# Substitutions in an antibody Fv modelled against thioredoxin

The starting design is an antibody Fv whose heavy-chain CDR-H3 and light-chain loops settle onto a mostly looped surface of thioredoxin from Roseimicrobium.

Target sequence: MITITDANFEAEVSDSSLPVIVDVWGDHCGSCRAMEPVLKQIATEREGQLKLCKLNLYDAPATGLRFNIRALPTFLFFKEGELVGRHSGTISKDGLLRVGGLL

Starting design: VH: EVQLVQSGAEVKKPGASVKVSCKASGYTFTDNALSWVRQAPGQRLEWMGYIDPENGETKYNEKFTGRVTITRDTSASTAYMELSSLRSEDTAVYYCARDLLNIIGDNDTVFDYWGQGTLVTVSS VL: DIQMTQSPSSLSASVGDRVTITCRASQDIGPLLNWYQQKPGKAPKLLLYYAKHLQSGVPSRFSGSGSGTDYTLTISSLQPEDFATYFCQQGLSDPPTFGGGTKVEIK

Predicted starting complex, target first:
Amino acid sequence: MITITDANFEAEVSDSSLPVIVDVWGDHCGSCRAMEPVLKQIATEREGQLKLCKLNLYDAPATGLRFNIRALPTFLFFKEGELVGRHSGTISKDGLLRVGGLL
Amino acid sequence: EVQLVQSGAEVKKPGASVKVSCKASGYTFTDNALSWVRQAPGQRLEWMGYIDPENGETKYNEKFTGRVTITRDTSASTAYMELSSLRSEDTAVYYCARDLLNIIGDNDTVFDYWGQGTLVTVSS
Amino acid sequence: DIQMTQSPSSLSASVGDRVTITCRASQDIGPLLNWYQQKPGKAPKLLLYYAKHLQSGVPSRFSGSGSGTDYTLTISSLQPEDFATYFCQQGLSDPPTFGGGTKVEIK
Repeated sequence: MITITDANFEAEVSDSSLPVIVDVWGDHCGSCRAMEPVLKQIATEREGQLKLCKLNLYDAPATGLRFNIRALPTFLFFKEGELVGRHSGTISKDGLLRVGGLL
Repeated sequence: EVQLVQSGAEVKKPGASVKVSCKASGYTFTDNALSWVRQAPGQRLEWMGYIDPENGETKYNEKFTGRVTITRDTSASTAYMELSSLRSEDTAVYYCARDLLNIIGDNDTVFDYWGQGTLVTVSS
Repeated sequence: DIQMTQSPSSLSASVGDRVTITCRASQDIGPLLNWYQQKPGKAPKLLLYYAKHLQSGVPSRFSGSGSGTDYTLTISSLQPEDFATYFCQQGLSDPPTFGGGTKVEIK
């Protein structure tokens, strides 16, 4: 999984040829940690088909403000540089992929 | 430009109540939580509570249990703080302050813009 | 409640000095530590949030560092407009709590 900063968001997300899932997380977030196994499973199963990124809200606050992050975790879904979906909170693997239109 | 403009100074007797207003402009009022923070002379800043202006939900510092009520009027982009059963120890400057992000159910609190403050003096 | 301890409570410095102010939390809050400047008769102004990130319009001579329980605000070259009181604040736990402040005075 690729770490997103305020500096590399455009290169890694906006310019990506693959669909992108951005996991917006933060320190002290138990539900963020609970989602880690789900994201690892998706990364294994969908290698080469989609790009998984992580953004620590407290390290990349300008990007967090840009997308009006209101809860942690928040998952942002991008296709061709455009935000096409989002989900906040824990969710099943299939639920997450369904929100992103990736099933 | 984000601005928070508060109502003017108040002088109150012990046992009375005070209601301070905070009018927001320069952003969408319902996007950010608003807190009330006070500062007694020579003392540290003390958080009193917040309101989520979108749904009217509040949370209060237990130190003020039963004495503080925070409300809002979304059509006026204005929040209010009412402190009842005033004591001399409540003499302070009262600030409204905007939270940088409205993180629901999270304790990620950053006060990015502040009102000018409202002096409340409680004396007999 | 999370207690915030600032040191020093006051200091005297000259224009051009490097100033360092420390803040300690009673538990790990990282990186949910913010810094404010307050001048007499004025509201606090946010300087830094999440330990190290400058608020818009804040000069680059202000910087923040630290993790866990220990945090530092540094002013690399003190300017006349920087004589003020500085407060830290933890944002992890309700109630958010503030340090006692550090008054920076003209030597």

Residues are numbered sequentially along each chain, not by an antibody scheme. All structures and effects here are computed predictions, plausible but untested by experiment.

Heavy-chain Leu100 and Leu101 cover target Leu65, with Leu101 also reaching Leu57. Target Arg70 forms a salt bridge with heavy-chain Glu54 and hydrogen bonds with the backbones of heavy-chain Asp31 and Ile104. The light chain gathers around target His28, Tyr58 and Pro61. Each design modifies the running best, initially this one, and is compared with it.

## Design 1

Light-chain P31Y replaces a CDR-L1 proline resting against target Asp27 and Tyr58. It is predicted to impair binding severely, and no reliable binding pose emerges. Tyrosine probably crowds the site while releasing the backbone constraint that proline imposes.

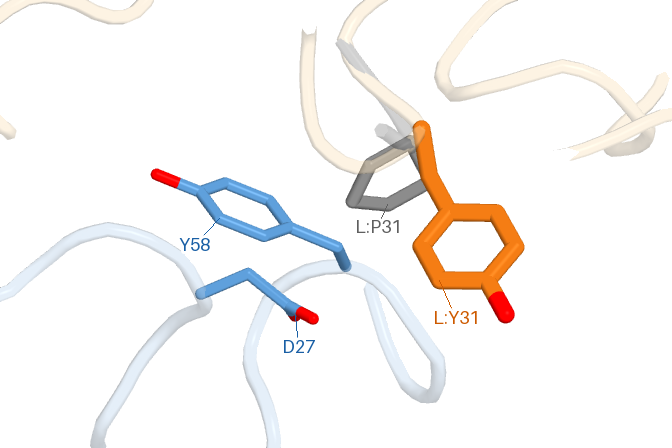
Light-chain P31Y overlaid on the earlier pose, with the old side chain gray, the new one orange, and target Asp27 and Tyr58 blue. Only one of the repeated predictions is pictured each time, with dashes for its possible hydrogen bonds; the text goes by what most predictions agree on, which may be fewer bonds.

## Design 2

Light-chain P31A/Y49E/L92S changes residues that touch target Asp27 and Tyr58, Pro61, and His28, respectively. Binding is predicted to be greatly impaired, and the model cannot place the Fv with confidence. Each substitution removes nonpolar surface, so any could contribute.

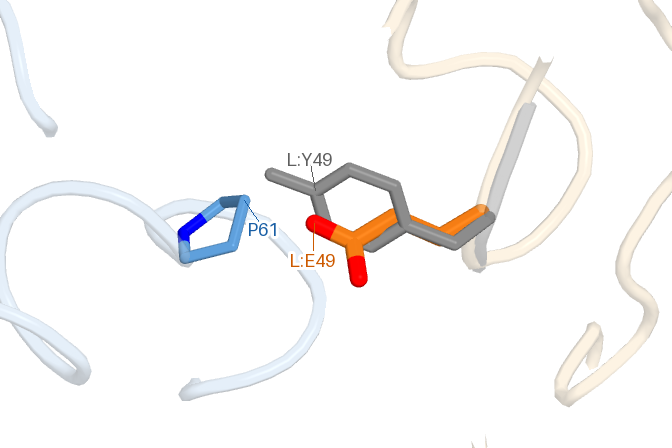
Light-chain Y49E overlaid on the earlier pose beside target Pro61.

## Design 3

Heavy-chain N102Q/D106V accompanies light-chain G30Q/P31L. Asn102 grazes target Arg70, and Asp106 grazes target Tyr58 and Leu72. The Gly30 backbone hydrogen-bonds to target His28, next to Pro31 on target Asp27 and Tyr58.

The set is predicted to impair binding sharply, leaving the pose uncertain. Replacing both glycine and proline may reshape CDR-L1, although the heavy-chain substitutions cannot be excluded.

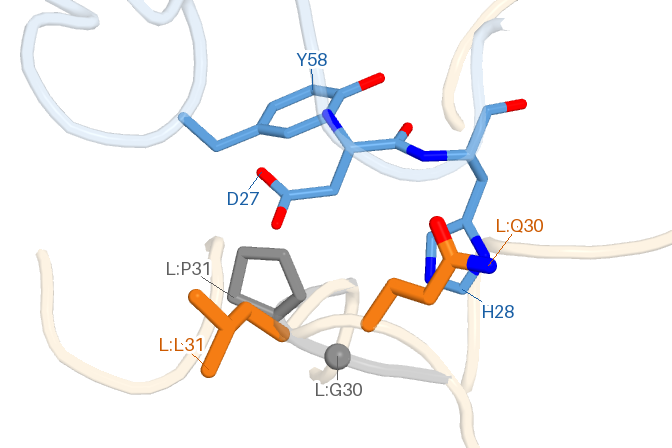
Light-chain G30Q/P31L overlaid on the earlier pose near target Asp27, His28 and Tyr58.

## Design 4

Heavy-chain I103L/I104L/D106L alters CDR-H3, where Ile103 lies against target Arg70, Ile104 shares a backbone hydrogen bond with it, and Asp106 skims target Tyr58 and Leu72.

This combination is predicted to improve binding and becomes the running best. Leu106 now meets target Leu72, while Leu103 has no persistent contact and Leu104 only brushes target Arg70 and Ala71. Exchanging a charge for a nonpolar group beside Leu72 may help, but no substitution is tested alone.

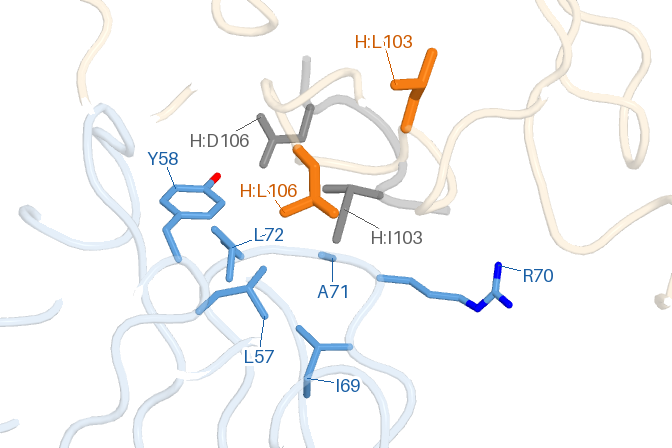
Heavy-chain I103L/D106L with target Leu57, Tyr58 and Ile69 through Leu72.

## Design 5

Heavy-chain N102S joins light-chain I29T/Y49R/Y50W. Asn102 now lies against target Arg70, Ile29 grazes target His28, and both tyrosines touch target Pro61, with Tyr50 also on Tyr58.

The prediction is a large impairment of binding. Trp50 and Thr29 retain the old contacts, but Ser102 and Arg49 largely lose theirs. An aromatic ring at 49 plausibly covers proline better than arginine does.

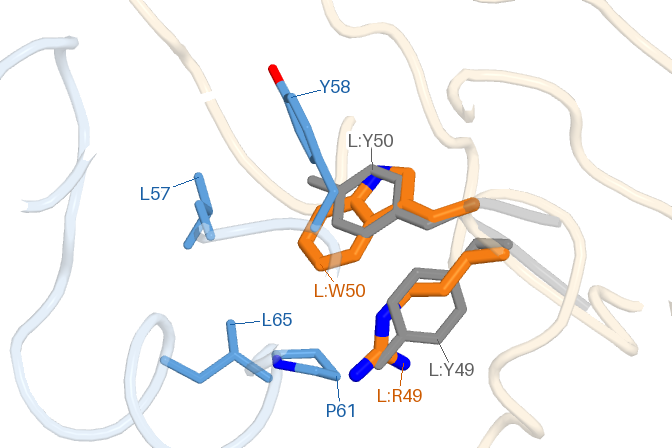
Light-chain Y49R/Y50W with target Leu57, Tyr58, Pro61 and Leu65.

## Design 6

Heavy-chain D99G/L101F/G105D is paired with light-chain I29V. Leu101 sits on target Leu57 and Leu65, Ile29 grazes target His28, and Asp99 and Gly105 make no lasting contact.

Binding is predicted to improve, so all four substitutions enter the running best. Phe101 keeps both leucine contacts and adds target Gly64, although heavy-chain Asp31 loses its hydrogen bond to target Arg70. A broad ring may suit the surface that glycine leaves open, but the other substitutions could also help by shaping the loops.

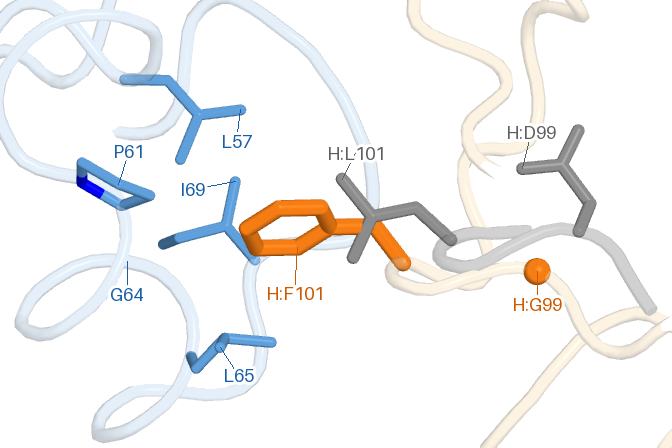
Heavy-chain D99G/L101F with target Leu57, Pro61, Gly64, Leu65 and Ile69.

## Design 7

Heavy-chain T30N/N102D/D108N comes with light-chain P31I. Thr30 and Asn102 skim target Arg70, Asp108 currently has no stable contact, and Pro31 touches target Asp27 and Tyr58.

These changes are predicted to impair binding heavily, and no dependable pose is found. Every replacement of Pro31 has ended this way, suggesting that its compact, rigid ring matters.

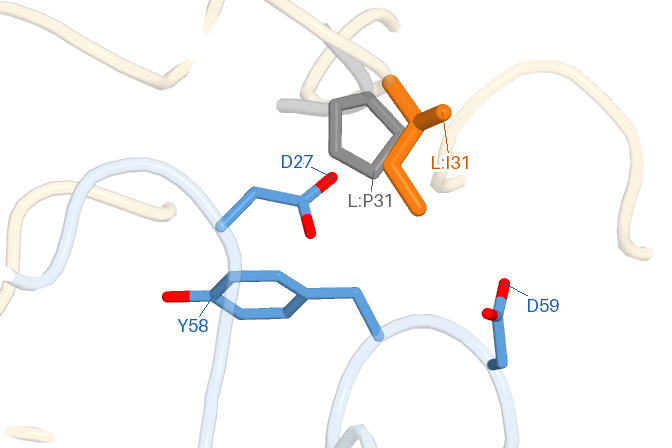
Light-chain P31I near target Asp27, Tyr58 and Asp59.

## Design 8

Light-chain V29K replaces a valine at the fringe of target His28. Alone, it is predicted to impair binding greatly. Lys29 still skims His28, but light-chain Pro31 loses target Tyr58 and heavy-chain Phe101 loses target Gly64. Position 29 commonly anchors CDR-L1 in the antibody core, where a long, charged side chain could distort the loop.

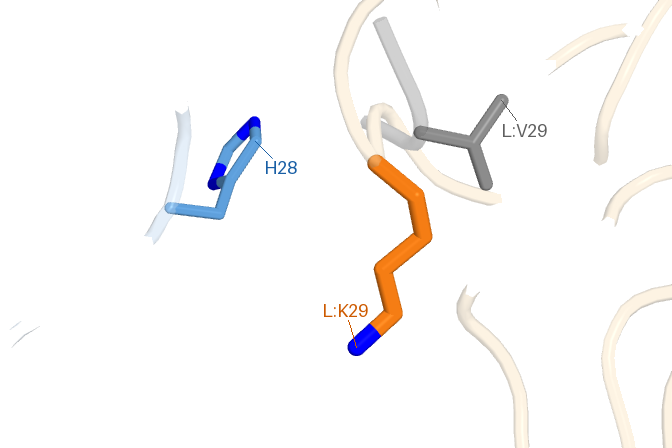
Light-chain V29K beside target His28.

## Design 9

Heavy-chain F101Y/L103T is combined with light-chain Y50M. Phe101 covers target Leu57, Gly64 and Leu65, Leu103 has settled against target Ile69 and Arg70, and Tyr50 spans target Tyr58 and Pro61.

Predicted binding is much impaired. The new residues lose Gly64, Ile69 and Pro61, respectively. A new salt bridge from light-chain Lys52 to target Asp59 apparently cannot offset the reduced packing.

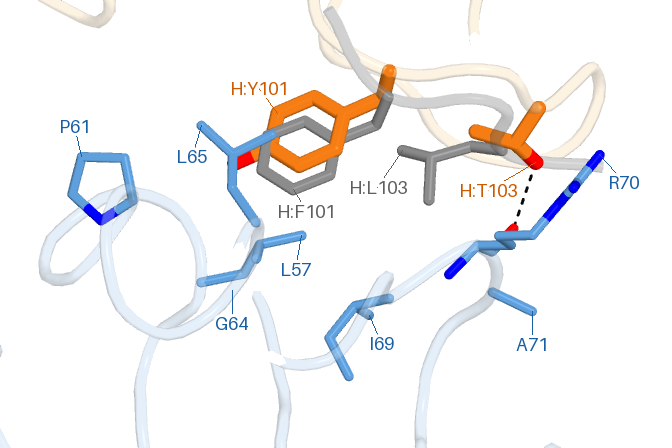
Heavy-chain F101Y/L103T with target Leu57, Gly64, Leu65, Ile69 and Arg70.

## Design 10

Heavy-chain L104V shortens a residue whose backbone, in the running best, hydrogen-bonds to that of target Arg70. Predicted binding is essentially unchanged, and leucine stays. Valine preserves the bond, as expected for an interaction made by main-chain atoms.

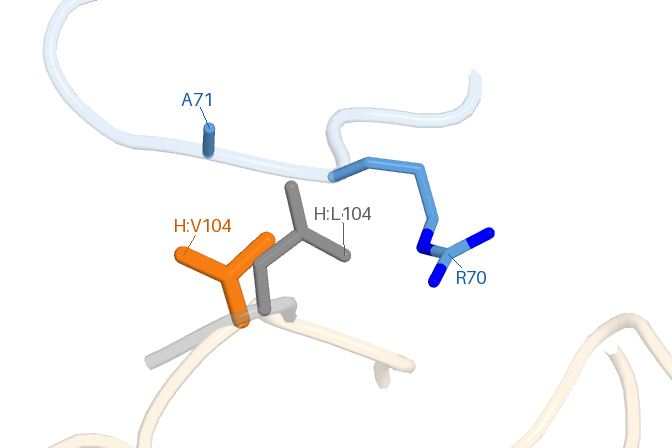
Heavy-chain L104V beside target Arg70 and Ala71.

## Design 11

Heavy-chain D108L accompanies light-chain L32G/L92I. Asp108 lacks a stable contact, Leu32 rests on target Tyr58, and Leu92 on target His28.

Together they are predicted to impair binding. Leu108 reaches target Leu57, Tyr58 and Leu72, Ile92 adds Tyr58, and further contacts appear nearby, but Gly32 scarcely meets Tyr58. Losing Leu32's side chain, or burying less favorable groups, may outweigh the gains.

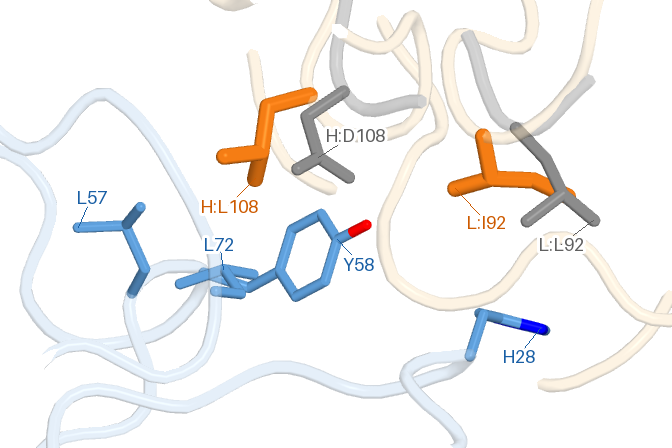
Heavy-chain D108L and light-chain L92I with target His28, Leu57, Tyr58 and Leu72.

## Design 12

Heavy-chain L103R/D108S joins light-chain D28S/V29I. Leu103 contacts target Ile69 and Arg70, Asp108 has no regular partner, and both light-chain residues graze target His28.

A large impairment of binding is predicted. Arg103 disengages, and heavy-chain Phe101 loses target Gly64. Repulsion between Arg103 and target Arg70 is a plausible contributor.

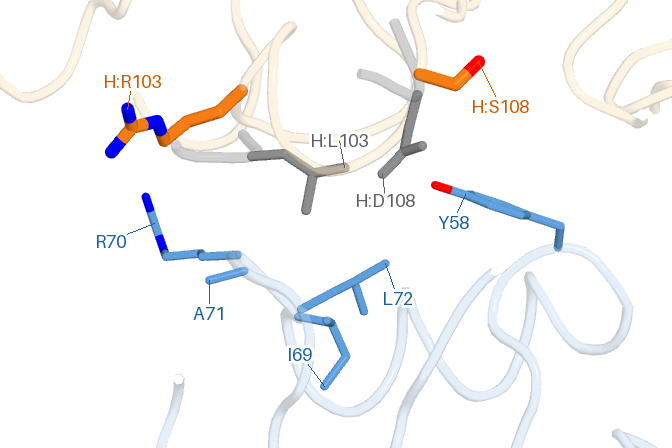
Heavy-chain L103R/D108S with target Tyr58 and Ile69 through Leu72.

## Design 13

Heavy-chain T30Y/D31E/D52L comes with light-chain G30R. Thr30 and Asp52 skim target Arg70, Asp31 skims target Asn68, and the Gly30 backbone bonds to target His28.

The set is predicted to impair binding. Arg30 keeps the hydrogen bond and adds a salt bridge to target Asp27, but none of the new heavy-chain residues holds a contact. Removing negative charge near Arg70 may cost more than the bridge returns.

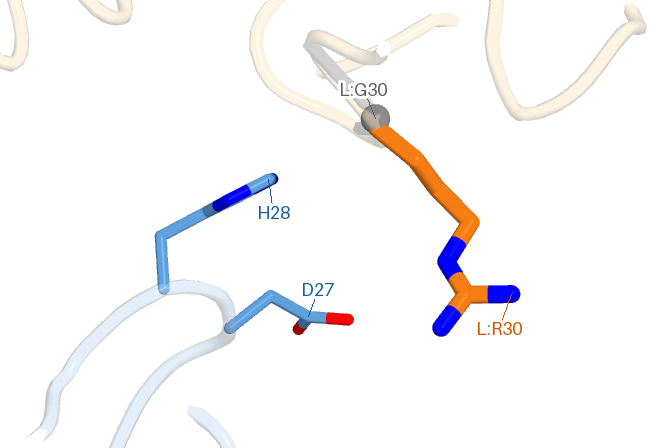
Light-chain G30R with target Asp27 and His28.

## Design 14

Heavy-chain N32H changes a CDR-H1 residue with no sustained target contact. It is predicted to improve binding and joins the running best. His32 makes no sustained contact either, so the contacts do not explain the gain; it may support neighboring loops.

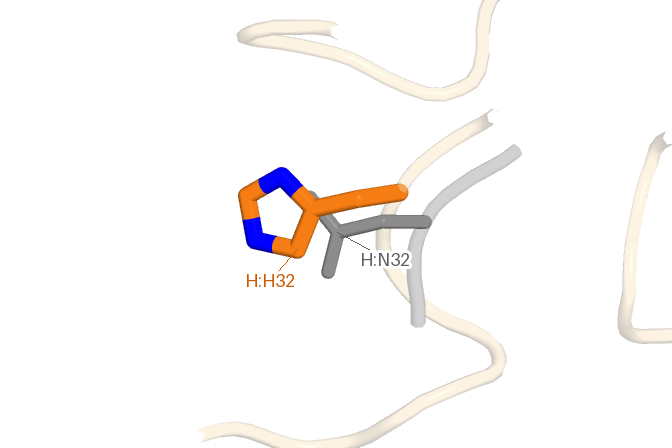
Heavy-chain N32H, with no target residue close enough to draw.

## Design 15

Heavy-chain D31W enlarges a residue that just reaches target Asn68. Binding is predicted to be strongly impaired. Yet Trp31 packs against Asn68, and heavy-chain Phe101 gains target Pro61. The contacts leave this unexplained, though a bulky nonpolar ring may suit this polar edge poorly.

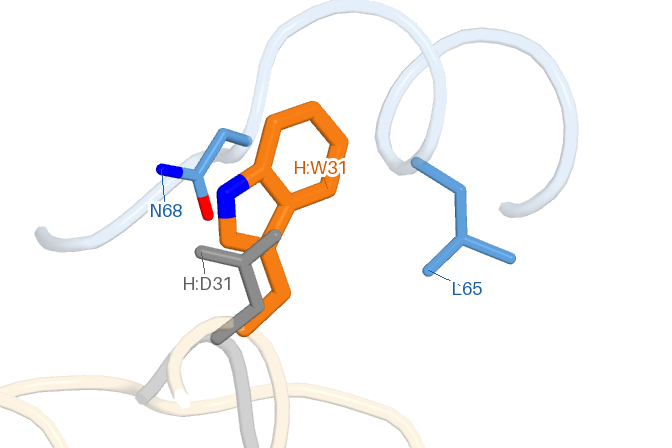
Heavy-chain D31W with target Leu65 and Asn68.

## Design 16

Heavy-chain N102V is paired with light-chain L32M/L92P, at positions touching target Arg70, Tyr58 and His28, respectively. The combination is predicted to impair binding markedly. All those contacts persist, Met32 adds His28, and heavy-chain Phe101 adds target Pro61. The cause may instead lie in loop conformation, which both proline and branched valine restrict.

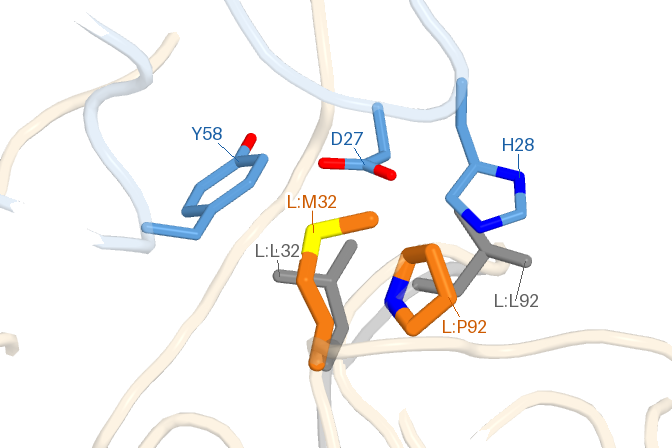
Light-chain L32M/L92P with target Asp27, His28 and Tyr58.

## Design 17

Heavy-chain D31Q/F101Y accompanies light-chain Y50W. Asp31 grazes target Asn68, Phe101 covers target Leu57, Gly64 and Leu65, and Tyr50 touches target Tyr58 and Pro61.

These substitutions are predicted to impair binding. Tyr101 adds hydrogen bonds to the backbone of target Pro61 and Leu65, Trp50 adds target Leu57, and light-chain Lys52 pairs with target Asp59. However, Gln31 disengages and heavy-chain Leu100 loses Leu65, suggesting that the larger rings displace useful packing.

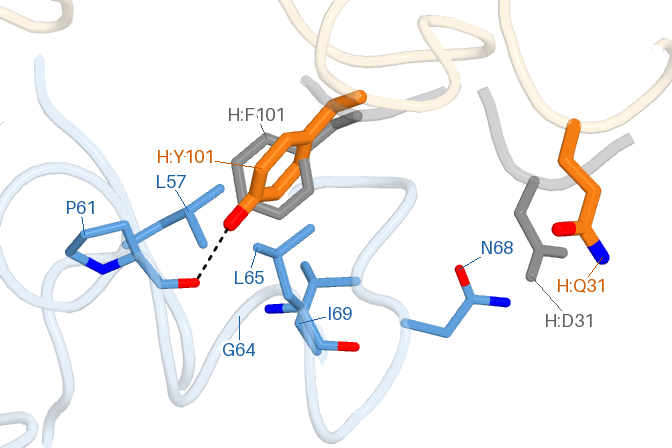
Heavy-chain D31Q/F101Y with target Leu57, Pro61, Gly64, Leu65, Asn68 and Ile69.

## What this target wants

The overall best is design 14, predicted to bind far better than the start, in a confidently modelled pose. It carries heavy-chain N32H/D99G/L101F/I103L/I104L/G105D/D106L and light-chain I29V.

Final design: VH: EVQLVQSGAEVKKPGASVKVSCKASGYTFTDHALSWVRQAPGQRLEWMGYIDPENGETKYNEKFTGRVTITRDTSASTAYMELSSLRSEDTAVYYCARGLFNLLDLNDTVFDYWGQGTLVTVSS VL: DIQMTQSPSSLSASVGDRVTITCRASQDVGPLLNWYQQKPGKAPKLLLYYAKHLQSGVPSRFSGSGSGTDYTLTISSLQPEDFATYFCQQGLSDPPTFGGGTKVEIK

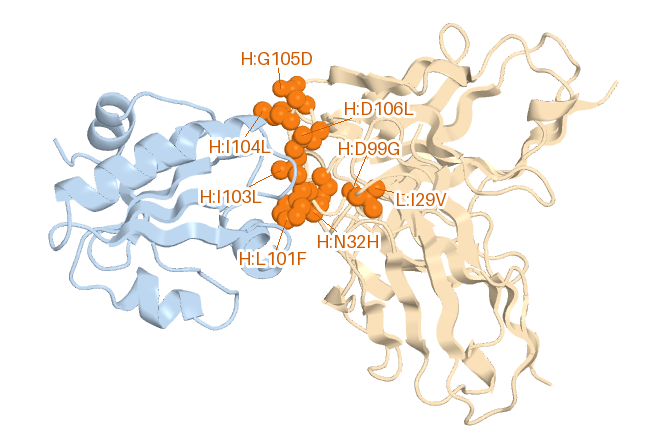
The final complex, with the target pale blue, the binder pale orange and the substituted side chains as orange spheres.

On the heavy chain, the predictions favor nonpolar Leu100 and Phe101 over the target's Leu57, Gly64 and Leu65 patch, and Leu103 against target Ile69 and Arg70. Arg70 is also held by acidic Glu54, Asn102 and the backbone of position 104, where leucine and valine serve equally. Asp108 hydrogen-bonds to target Tyr58 in the final model, and His32 helps without direct contact.

On the light chain, they favor Gly30 and Pro31 beside target Asp27 and His28, leucines at 32 and 92 against target Tyr58 and His28, and aromatic Tyr49, Tyr50 and His53 around target Pro61. Many of these preferences rest on combined substitutions.

The clearest things to avoid are replacing light-chain Pro31, lysine at light-chain 29 and tryptophan at heavy-chain 31. Added contacts and salt bridges do not by themselves improve predicted binding; preserving loop shape and existing packing appears to matter more.